A surface that mixes aromatic rings with exposed charges sets a binder an awkward chemical problem: it has to cover the greasy parts without stranding the polar ones away from water. The site on the DUF5648 domain-containing protein from Leucoagaricus sp. SymC.cos posed this problem, with an acidic helix, strands bearing both aromatic and charged side chains, and loops containing prolines.

The target sequence: MSNGVWNDHFYATSSPEIGAAGPGGFVEELPAGYVFLTQVPGTTPLYRCFFPAPANDHFHTANKAEFDEAVSNGCQPVEPVSGTIGFLYSRRVCGAIPLYRVYNPITMDHFYTSNKAERDTAVSSGGYKSEGIVGYVLRA

The starting binder, a nanobody: QVQLQESGGGLVQPGGSLRLSCAASGDISRIDAVGWYRQSPGKQRELVATIYNGRPLIHVYSVKGRFTISRENAKNAWYLQMNSLKPEDTGVYYCHANGSILRQSWGQGTQVTVSS

In silico complex, binder last:
């Protein structure tokens, strides 16, 4: 089951199916999958910040330089103030699946999904442009 | 980087017309969408019109049929044609160019005042 749309809000919930601690600790549930709460080998930090009005957009990246540039341009890291909300794989390993990022230049809004068909529809008919793969998340 | 320069605002009577222009310079290859926003006194900036992949769209119902956004093929310029202007169209109009959240630019704004 895929959650078809991430809007400009990104949130996390726990999952009893994946909540058991692995070597890196408890995973955090995302609408499109799970990330680790502590770093496990093969994973990299996932950063989040919020662009205020007019965009009102939650921005996610695993690229530290991209995150730093966003913060310099007014993106606000919140909970935690470091911006690091978890850790995800940098490549397809351990059954992890891509987390896609797409951007709508009209609404200034990002949409995140691990469902390739949803990403393709957003790009082909939803007014979004692809910004590639943020990283690889555990299946929900 | 992209720099945007707006022109064409001013004072006009109700029923009149204005044509706003937005000229772009710099690395214009990074522009995917251009929009016009307006900000009325005491209100938030609102999106009025966009052009993206050659497709214009009007986002404010009350201006449909009166406002048109276009691009001049021979120039790096975009226009907002505003016809049948009404006092509620008064505000500062901003041009916005966008390719990504980190690659966007705003013009300085141009005042449009519709008053008898």
């Amino acid at each position: 089951m895929s959650n078809g749309v991430w809007n400009d809000h990104f949130y996390a919930t726990s999952s009893p199916e994946i909540g058991a601690a692995g070597p890196g600790g408890f995973v955090e549930e995302l609408p499109a999958g799970y990330v680790f709460l502590t770093q496990v080998p093969g994973t990299t930090p996932l950063y989040r910040c919020f662009f205020p009005a007019p965009a009102n957009d939650h921005f996610h990246t695993a690229n530290k330089a991209e995150f730093d540039e966003a913060v310099s341009n007014g993106c606000q890291p919140v909970e935690p103030v470091s911006g690091t909300i978890g850790f995800l794989y940098s490549r397809r390993v351990c059954g992890a699946i891509p987390l896609y990022r797409v951007y709508n230049p009209i609404t200034m809004d990002h949409f995140y999904t691990s469902n390739k068909a949803e990403r393709d529809t957003a790009v082909s008919s939803g007014g979004y442009k692809s910004e590639g793969i943020v990283g690889y998340v555990l299946r929900a | 980087q992209v720099q945007l320069q707006e022109s064409g605002g001013g004072l006009v009577q109700p029923g009149g017309s204005l044509r706003l222009s937005c000229a772009a310079s710099g690395d214009i290859s990074r522009i995917d969408a251009v929009g016009w926003y307006r900000q009325s006194p005491g209100k938030q900036r609102e999106l009025v019109a966009t052009i993206y992949n050659g497709r214009p769209l009007i986002h404010v119902y009350s201006v449909k049929g009166r406002f048109t956004i276009s691009r001049e093929n021979a120039k790096n310029a975009w226009y907002l044609q505003m016809n049948s202007l009404k006092p509620e169209d008064t505000g500062v109009y901003y041009c916005h160019a966008n390719g990504s959240i980190l690659r966007q630019s705003w013009g300085q704004g141009t005042q449009v005042t519709v008053s008898s």

All structures and binding outcomes here came from computational predictions, not measurements. Residues are numbered sequentially along each chain, not by an antibody scheme, and each round changed the best design so far, called the parent.

At the start, the binder's CDR3 loop set Ile101 against target Phe51, Phe59, Tyr103 and His110, while CDR1 and CDR2 covered the target loop carrying Pro105 and Ile106. Binder Asp32 and Arg103 formed salt bridges with target Lys129 and Glu69, respectively.

When round 1 introduced p.Asn98Tyr and p.Arg103Ser into CDR3, the predicted verdict was impaired binding. Asn98 had hydrogen-bonded to target Tyr103 and the Pro105 backbone. Tyrosine still lay against Tyr103 but bonded to target Glu131 instead, while Ser103 gave up the salt bridge and the pose shifted. Either change could have been responsible, and neither was kept.

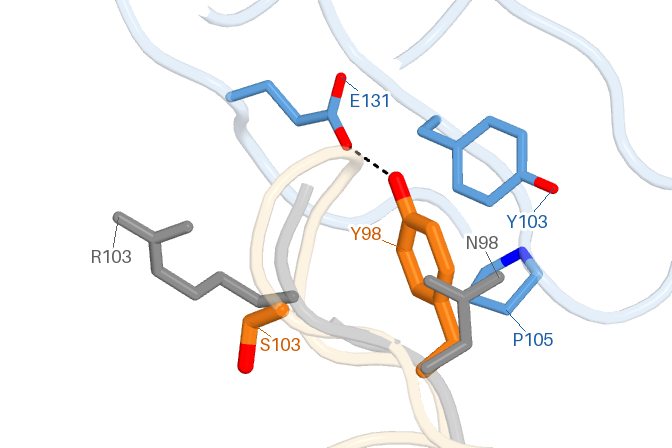
Binder p.Asn98Tyr and p.Arg103Ser near target Tyr103, Pro105 and Glu131, with the old binder overlaid on the new pose (old side chains gray, new ones orange, target residues blue). Only one of the repeated predictions is pictured each time, with dashes for its possible hydrogen bonds; the text follows the consensus of the predictions, so the two can differ.

In round 2, p.Arg30Leu with p.Tyr52Arg appeared beneficial to modelled binding. Position 30 in CDR1 had no lasting contact before or after. In CDR2, Arg52 preserved tyrosine's packing against target Pro105 and Ile106 and hydrogen-bonded to the Gly127 backbone, while binder Asp32 also settled against Pro105. The new bond plausibly helped, though the changes were not separated. This pair became the parent.

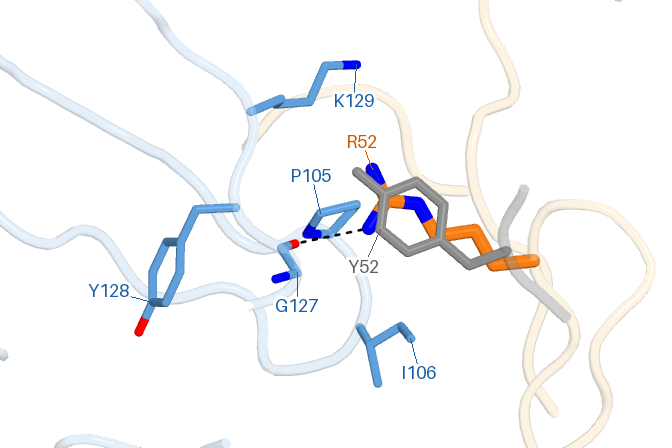
Binder p.Tyr52Arg beside target Pro105, Ile106 and Gly127.

The p.Arg52Ser variant of round 3 was predicted to associate far less readily than the parent. Serine reached target Ile106 but neither Pro105 nor Gly127, and binder Trp106 lost target Pro54. It was probably too short to span the two target loops.

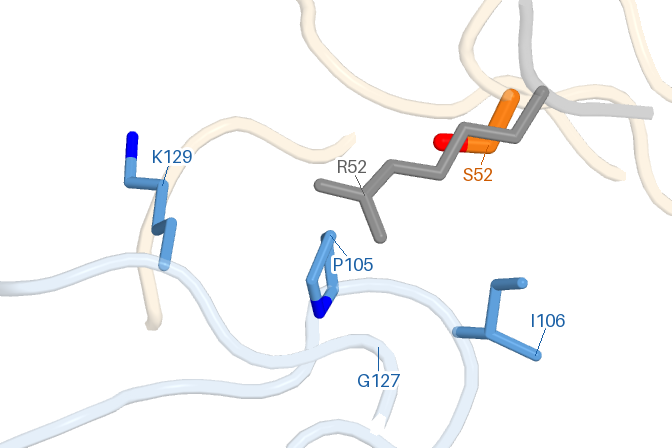
Binder p.Arg52Ser with target Pro105, Ile106 and Gly127.

With p.Ala33Ser and p.Arg52Tyr in round 4, the computed verdict was weaker binding. Ser33 met target Pro105 as alanine had, and the restored tyrosine kept the loop packing but lacked the hydrogen bond to target Gly127. That fitted a role for the bond, although Ser33 may have carried its own cost.

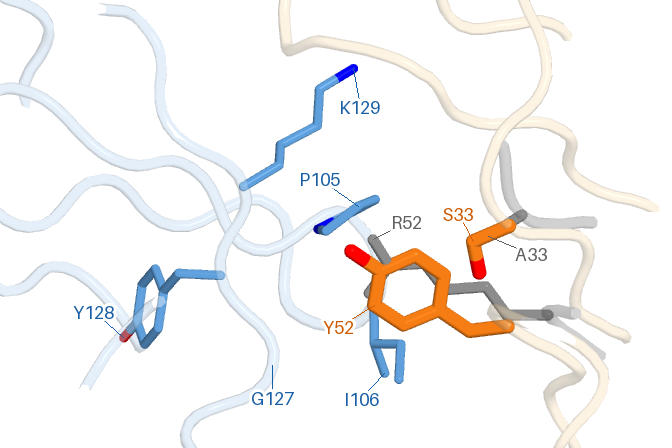
Binder p.Ala33Ser and p.Arg52Tyr near target Pro105, Ile106 and Gly127.

In round 5, p.Ser100Ile with p.Leu102Val appeared highly detrimental to predicted binding. Ser100 had grazed target Tyr103 and Glu131, and Leu102 had rested on the target helix at Glu69 and Ala70. The variant could not be placed reliably, so its contacts were unknown. Two more beta-branched residues may have restricted the shape of CDR3.

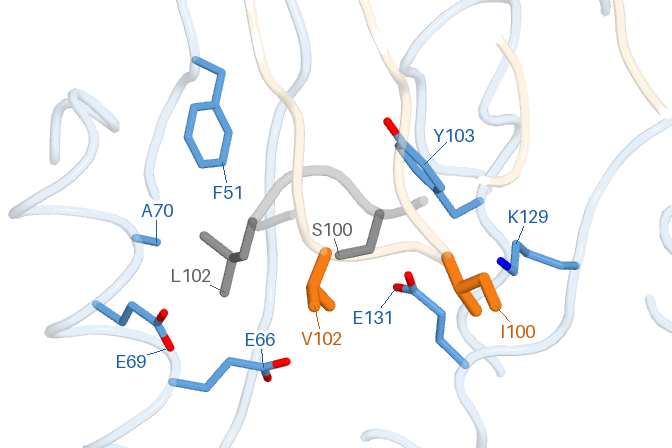
Binder p.Ser100Ile and p.Leu102Val overlaid on the parent's pose, near target Glu69, Ala70, Tyr103 and Glu131.

Round 6's p.Ile101Leu variant was expected to associate much less readily than the parent. Isoleucine had nestled among target Phe51, Phe59, Tyr103 and His110, whereas leucine yielded no trustworthy complex. Since the two are isomers, this aromatic patch seemed sensitive to side-chain shape as well as greasiness.

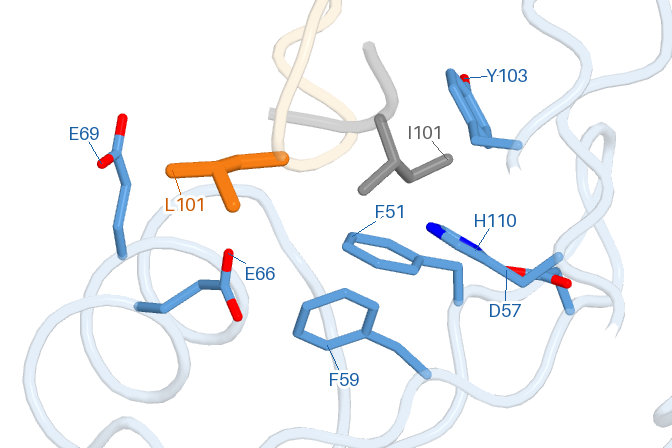
Binder p.Ile101Leu among target Phe51, Phe59, Tyr103 and His110.

When round 7 brought in p.His59Asn and p.Gln104Trp, the prediction was severe impairment. His59 had only brushed target Ile106, and Gln104 target Met108. The variant's placement was uncertain, and those faint contacts did not explain so large a drop.

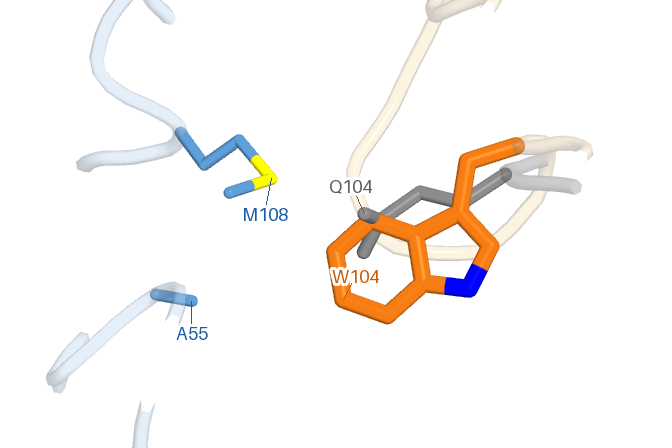
Binder p.Gln104Trp near target Ala55 and Met108.

In round 8, p.His96Asp looked very harmful to modelled binding. The histidine ring had leaned on target Met108, and no dependable pose emerged with aspartate. A short, charged group was probably a poor partner for methionine's nonpolar side chain.

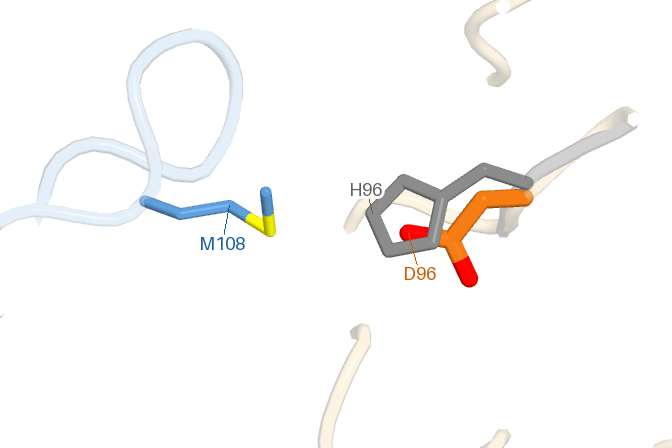
Binder p.His96Asp overlaid on the parent's pose beside target Met108.

The p.Arg52Gln variant of round 9 was computed to associate far less readily than the parent. Glutamine only skimmed target Pro105, Ile106 and Gly127, without arginine's backbone bond. Binder Asp32 also lost its salt bridge, and binder His96 and Trp106 came away from target Met108 and Pro54. Position 52 thus seemed to steady contacts well beyond its own.

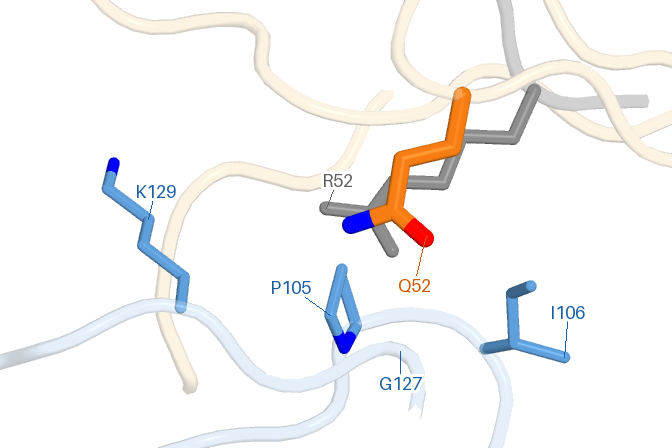
Binder p.Arg52Gln with target Pro105, Ile106, Gly127 and Lys129.

Once p.Arg103Gly was introduced in round 10, the predicted verdict was improved binding. The salt bridge to target Glu69 disappeared, and glycine hardly reached target Phe51. The pose shifted, however, letting binder Gln1 hydrogen-bond to the target's Ser72 backbone and Asn73. There were costs: binder Gly99 lost its backbone bond to target Lys129, some packing went, and binder Asp27 came close to the similarly negative Glu69. Glycine's flexibility may have allowed a better overall seating, and the change was carried forward.

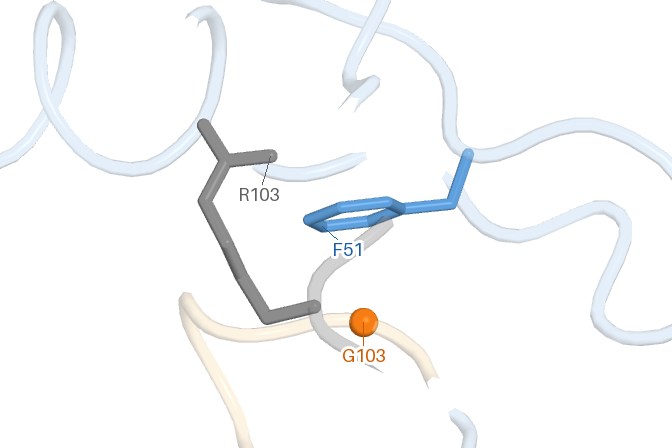
Binder p.Arg103Gly near target Phe51, with the old binder overlaid on the new pose.

In round 11, p.Asp27Ser with p.Arg52Trp appeared beneficial to computed binding. Neutral Ser27 removed the like-charge pairing with target Glu69. Trp52 gave up arginine's hydrogen bond but spread its broad ring over target Pro105, Gly127, Tyr128 and Lys129. Binder Asp32 gained packing against that lysine, while binder Ser100 lost a backbone bond to target His110. Reduced repulsion, wider packing or both could have accounted for the gain, and both changes entered the parent.

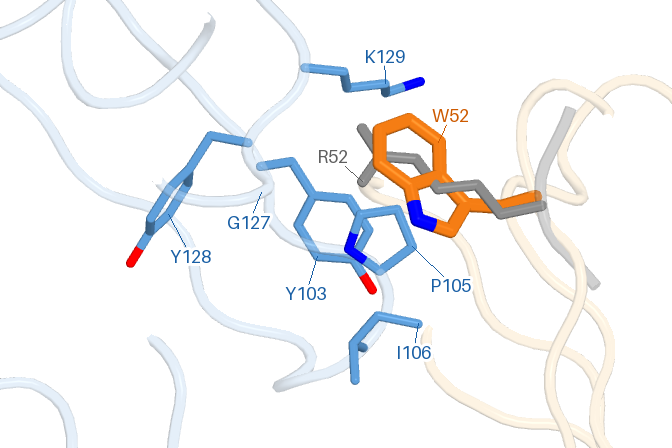
Binder p.Arg52Trp beside target Pro105, Gly127, Tyr128 and Lys129.

Round 12's variant, p.Leu30Ile with p.Gly99Pro, was predicted to associate much less readily than this parent. Leu30 had by now come to rest on target Glu69, while Gly99 lightly touched target Tyr103. No convincing arrangement was found for the variant. Proline may have forbidden a backbone shape that CDR3 needed, though its effect was not isolated.

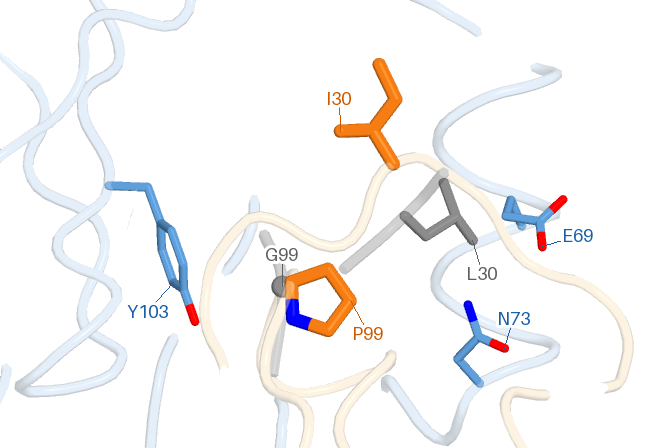
Binder p.Leu30Ile and p.Gly99Pro overlaid on the parent's pose, with target Glu69, Asn73 and Tyr103.

With p.Gln104Tyr in round 13, the modelled verdict was impairment. Tyrosine retained glutamine's packing against target Met108, added target Ala53 and Pro54, and hydrogen-bonded to the Ala53 backbone. These extra contacts left the decline unexplained.

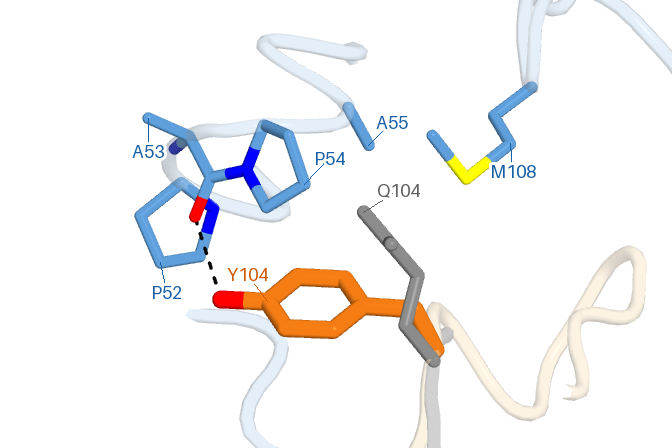
Binder p.Gln104Tyr near target Ala53, Pro54 and Met108.

In round 14, p.Ser100Tyr appeared strongly detrimental to predicted binding. In the parent, serine sat against target Tyr103 and hydrogen-bonded to His110 and Glu131. Tyrosine packed more widely and bonded to target Glu66, but lost both of serine's bonds, and binder Asp32 lost its packing against target Lys129. This spot apparently suited a hydroxyl held close to the backbone.

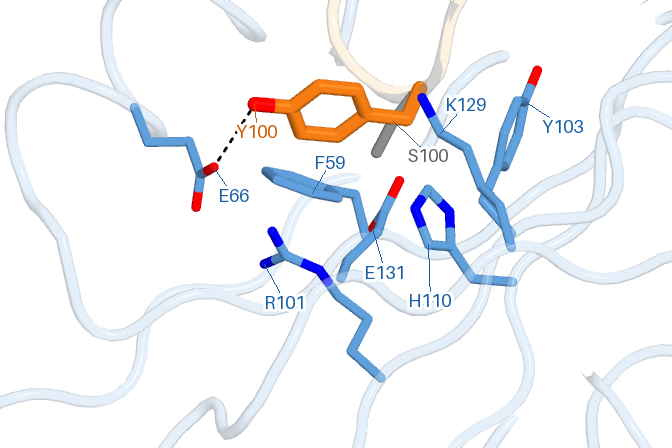
Binder p.Ser100Tyr among target Phe59, Glu66, Tyr103, His110 and Glu131.

The round 15 variant, p.Ala33Met with p.Ser100Ile, was expected to associate far less readily than the parent. Ala33 had fitted against target Pro105, and isoleucine had no hydroxyl to offer target His110 and Glu131. Without a reliable structure, crowding and lost hydrogen bonds both remained possible causes.

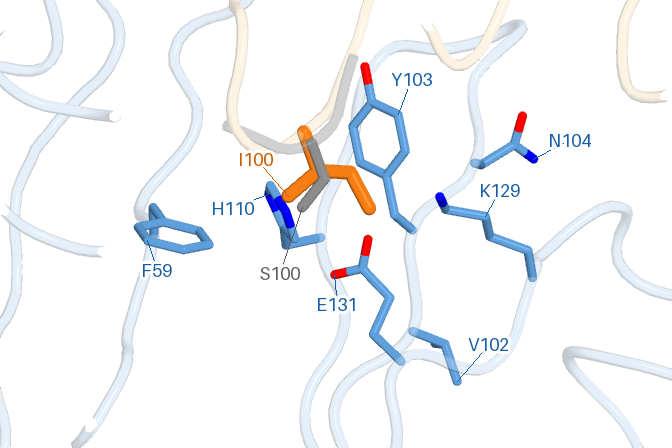
Binder p.Ser100Ile overlaid on the parent's pose, near target Tyr103, His110 and Glu131.

When round 16 introduced p.Asp32Tyr and p.Ser100Gln, the computed verdict was a large loss of binding. Asp32 had sat near the target's negative Glu131, but had also packed against Tyr103 and Pro105 and paired with Lys129. The variant had no well-defined pose. Tyrosine could not supply that salt bridge, and glutamine, although polar, may have been too long to stand in for serine.

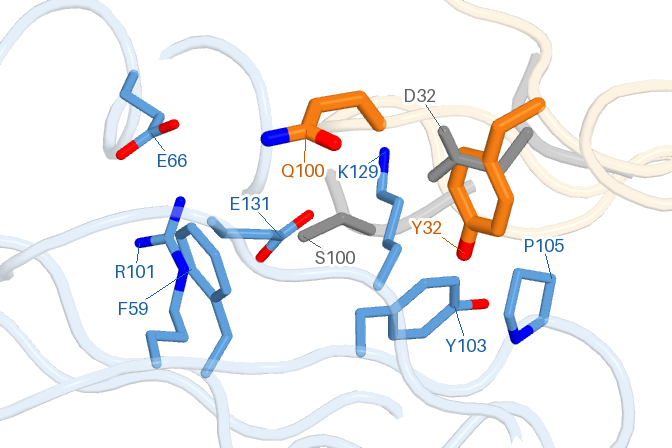
Binder p.Asp32Tyr and p.Ser100Gln overlaid on the parent's pose, with target Tyr103, Pro105, Lys129 and Glu131.

In round 17, p.Ser100Tyr with p.Gly103Leu looked severely detrimental to modelled binding. Tyr100 exchanged serine's hydrogen bonds for glancing contact with target Glu66 and Asn73, and Leu103 grazed Asn73 instead of Phe51. Binder Leu102 found new packing, but binder Gln1 and Leu30 lost their hold on the target helix. The added bulk probably disturbed how CDR3 sat.

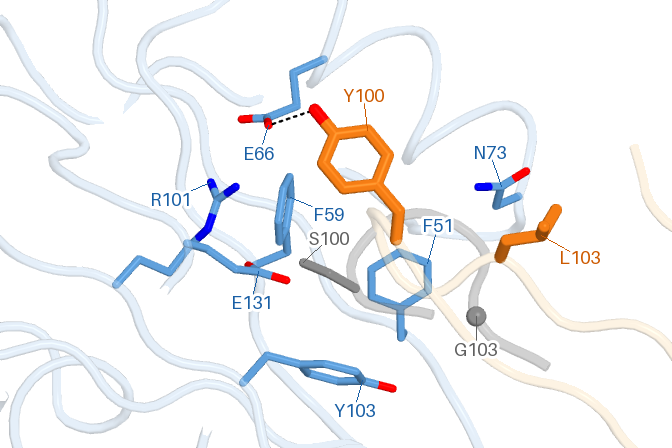
Binder p.Ser100Tyr and p.Gly103Leu near target Phe51, Glu66, Asn73 and Tyr103.

Round 18's variant, p.Leu30Val with p.Gly103Ser, was predicted to associate much less readily than the parent. Val30 lost leucine's contact with target Glu69, and Ser103 found no stable partner. The pose shifted, restoring some early contacts, including binder Gly99 to target Lys129, but breaking the bonds from binder Gln1 to the helix. Even a small side chain at 103 may have opposed the newer seating, although the shorter valine could also have been responsible.

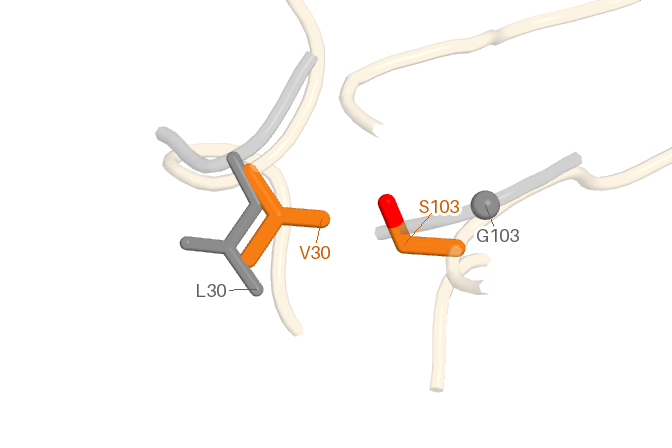
Binder p.Leu30Val and p.Gly103Ser, with the old binder overlaid on the new pose.

The best design overall came from round 11 and was predicted to bind far better than the start, with a confidently modelled interface. Relative to the start, it carried p.Asp27Ser, p.Arg30Leu, p.Tyr52Trp and p.Arg103Gly.

Its sequence: QVQLQESGGGLVQPGGSLRLSCAASGSISLIDAVGWYRQSPGKQRELVATIWNGRPLIHVYSVKGRFTISRENAKNAWYLQMNSLKPEDTGVYYCHANGSILGQSWGQGTQVTVSS

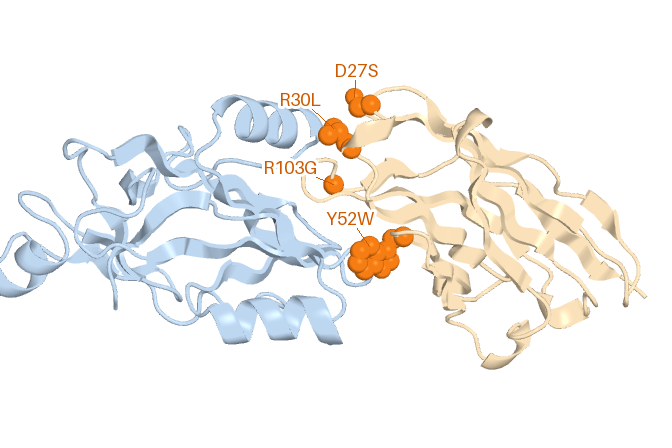
The whole final complex, with the target pale blue, the binder pale orange and the side chains that differ from the start as orange spheres.

The predictions favored a binder with a closely fitted CDR3. That meant a small hydroxyl at position 100 for target His110 and Glu131, and isoleucine at 101, which ended up against target Phe59 and the helix. It also meant Asn98 bonding to target Tyr103 and the Pro105 backbone, a histidine ring at 96 against target Met108, and glycine at 103, which accompanied the pose that brought binder Gln1 to the helix.

Outside CDR3, they favored a large side chain at 52, with tryptophan covering target Pro105 and Gly127 through Lys129 in the best design. Less certainly, because these positions changed only in pairs, they favored an acid at 32 for target Lys129, a small residue at 33, and leucine at 30 with a neutral residue at 27 beside target Glu69. The things to avoid were shorter polar side chains at 52, an acid at 96, bulk at 100, altered branching at 101 and aromatic rings at 104, even where a larger residue offered more contacts.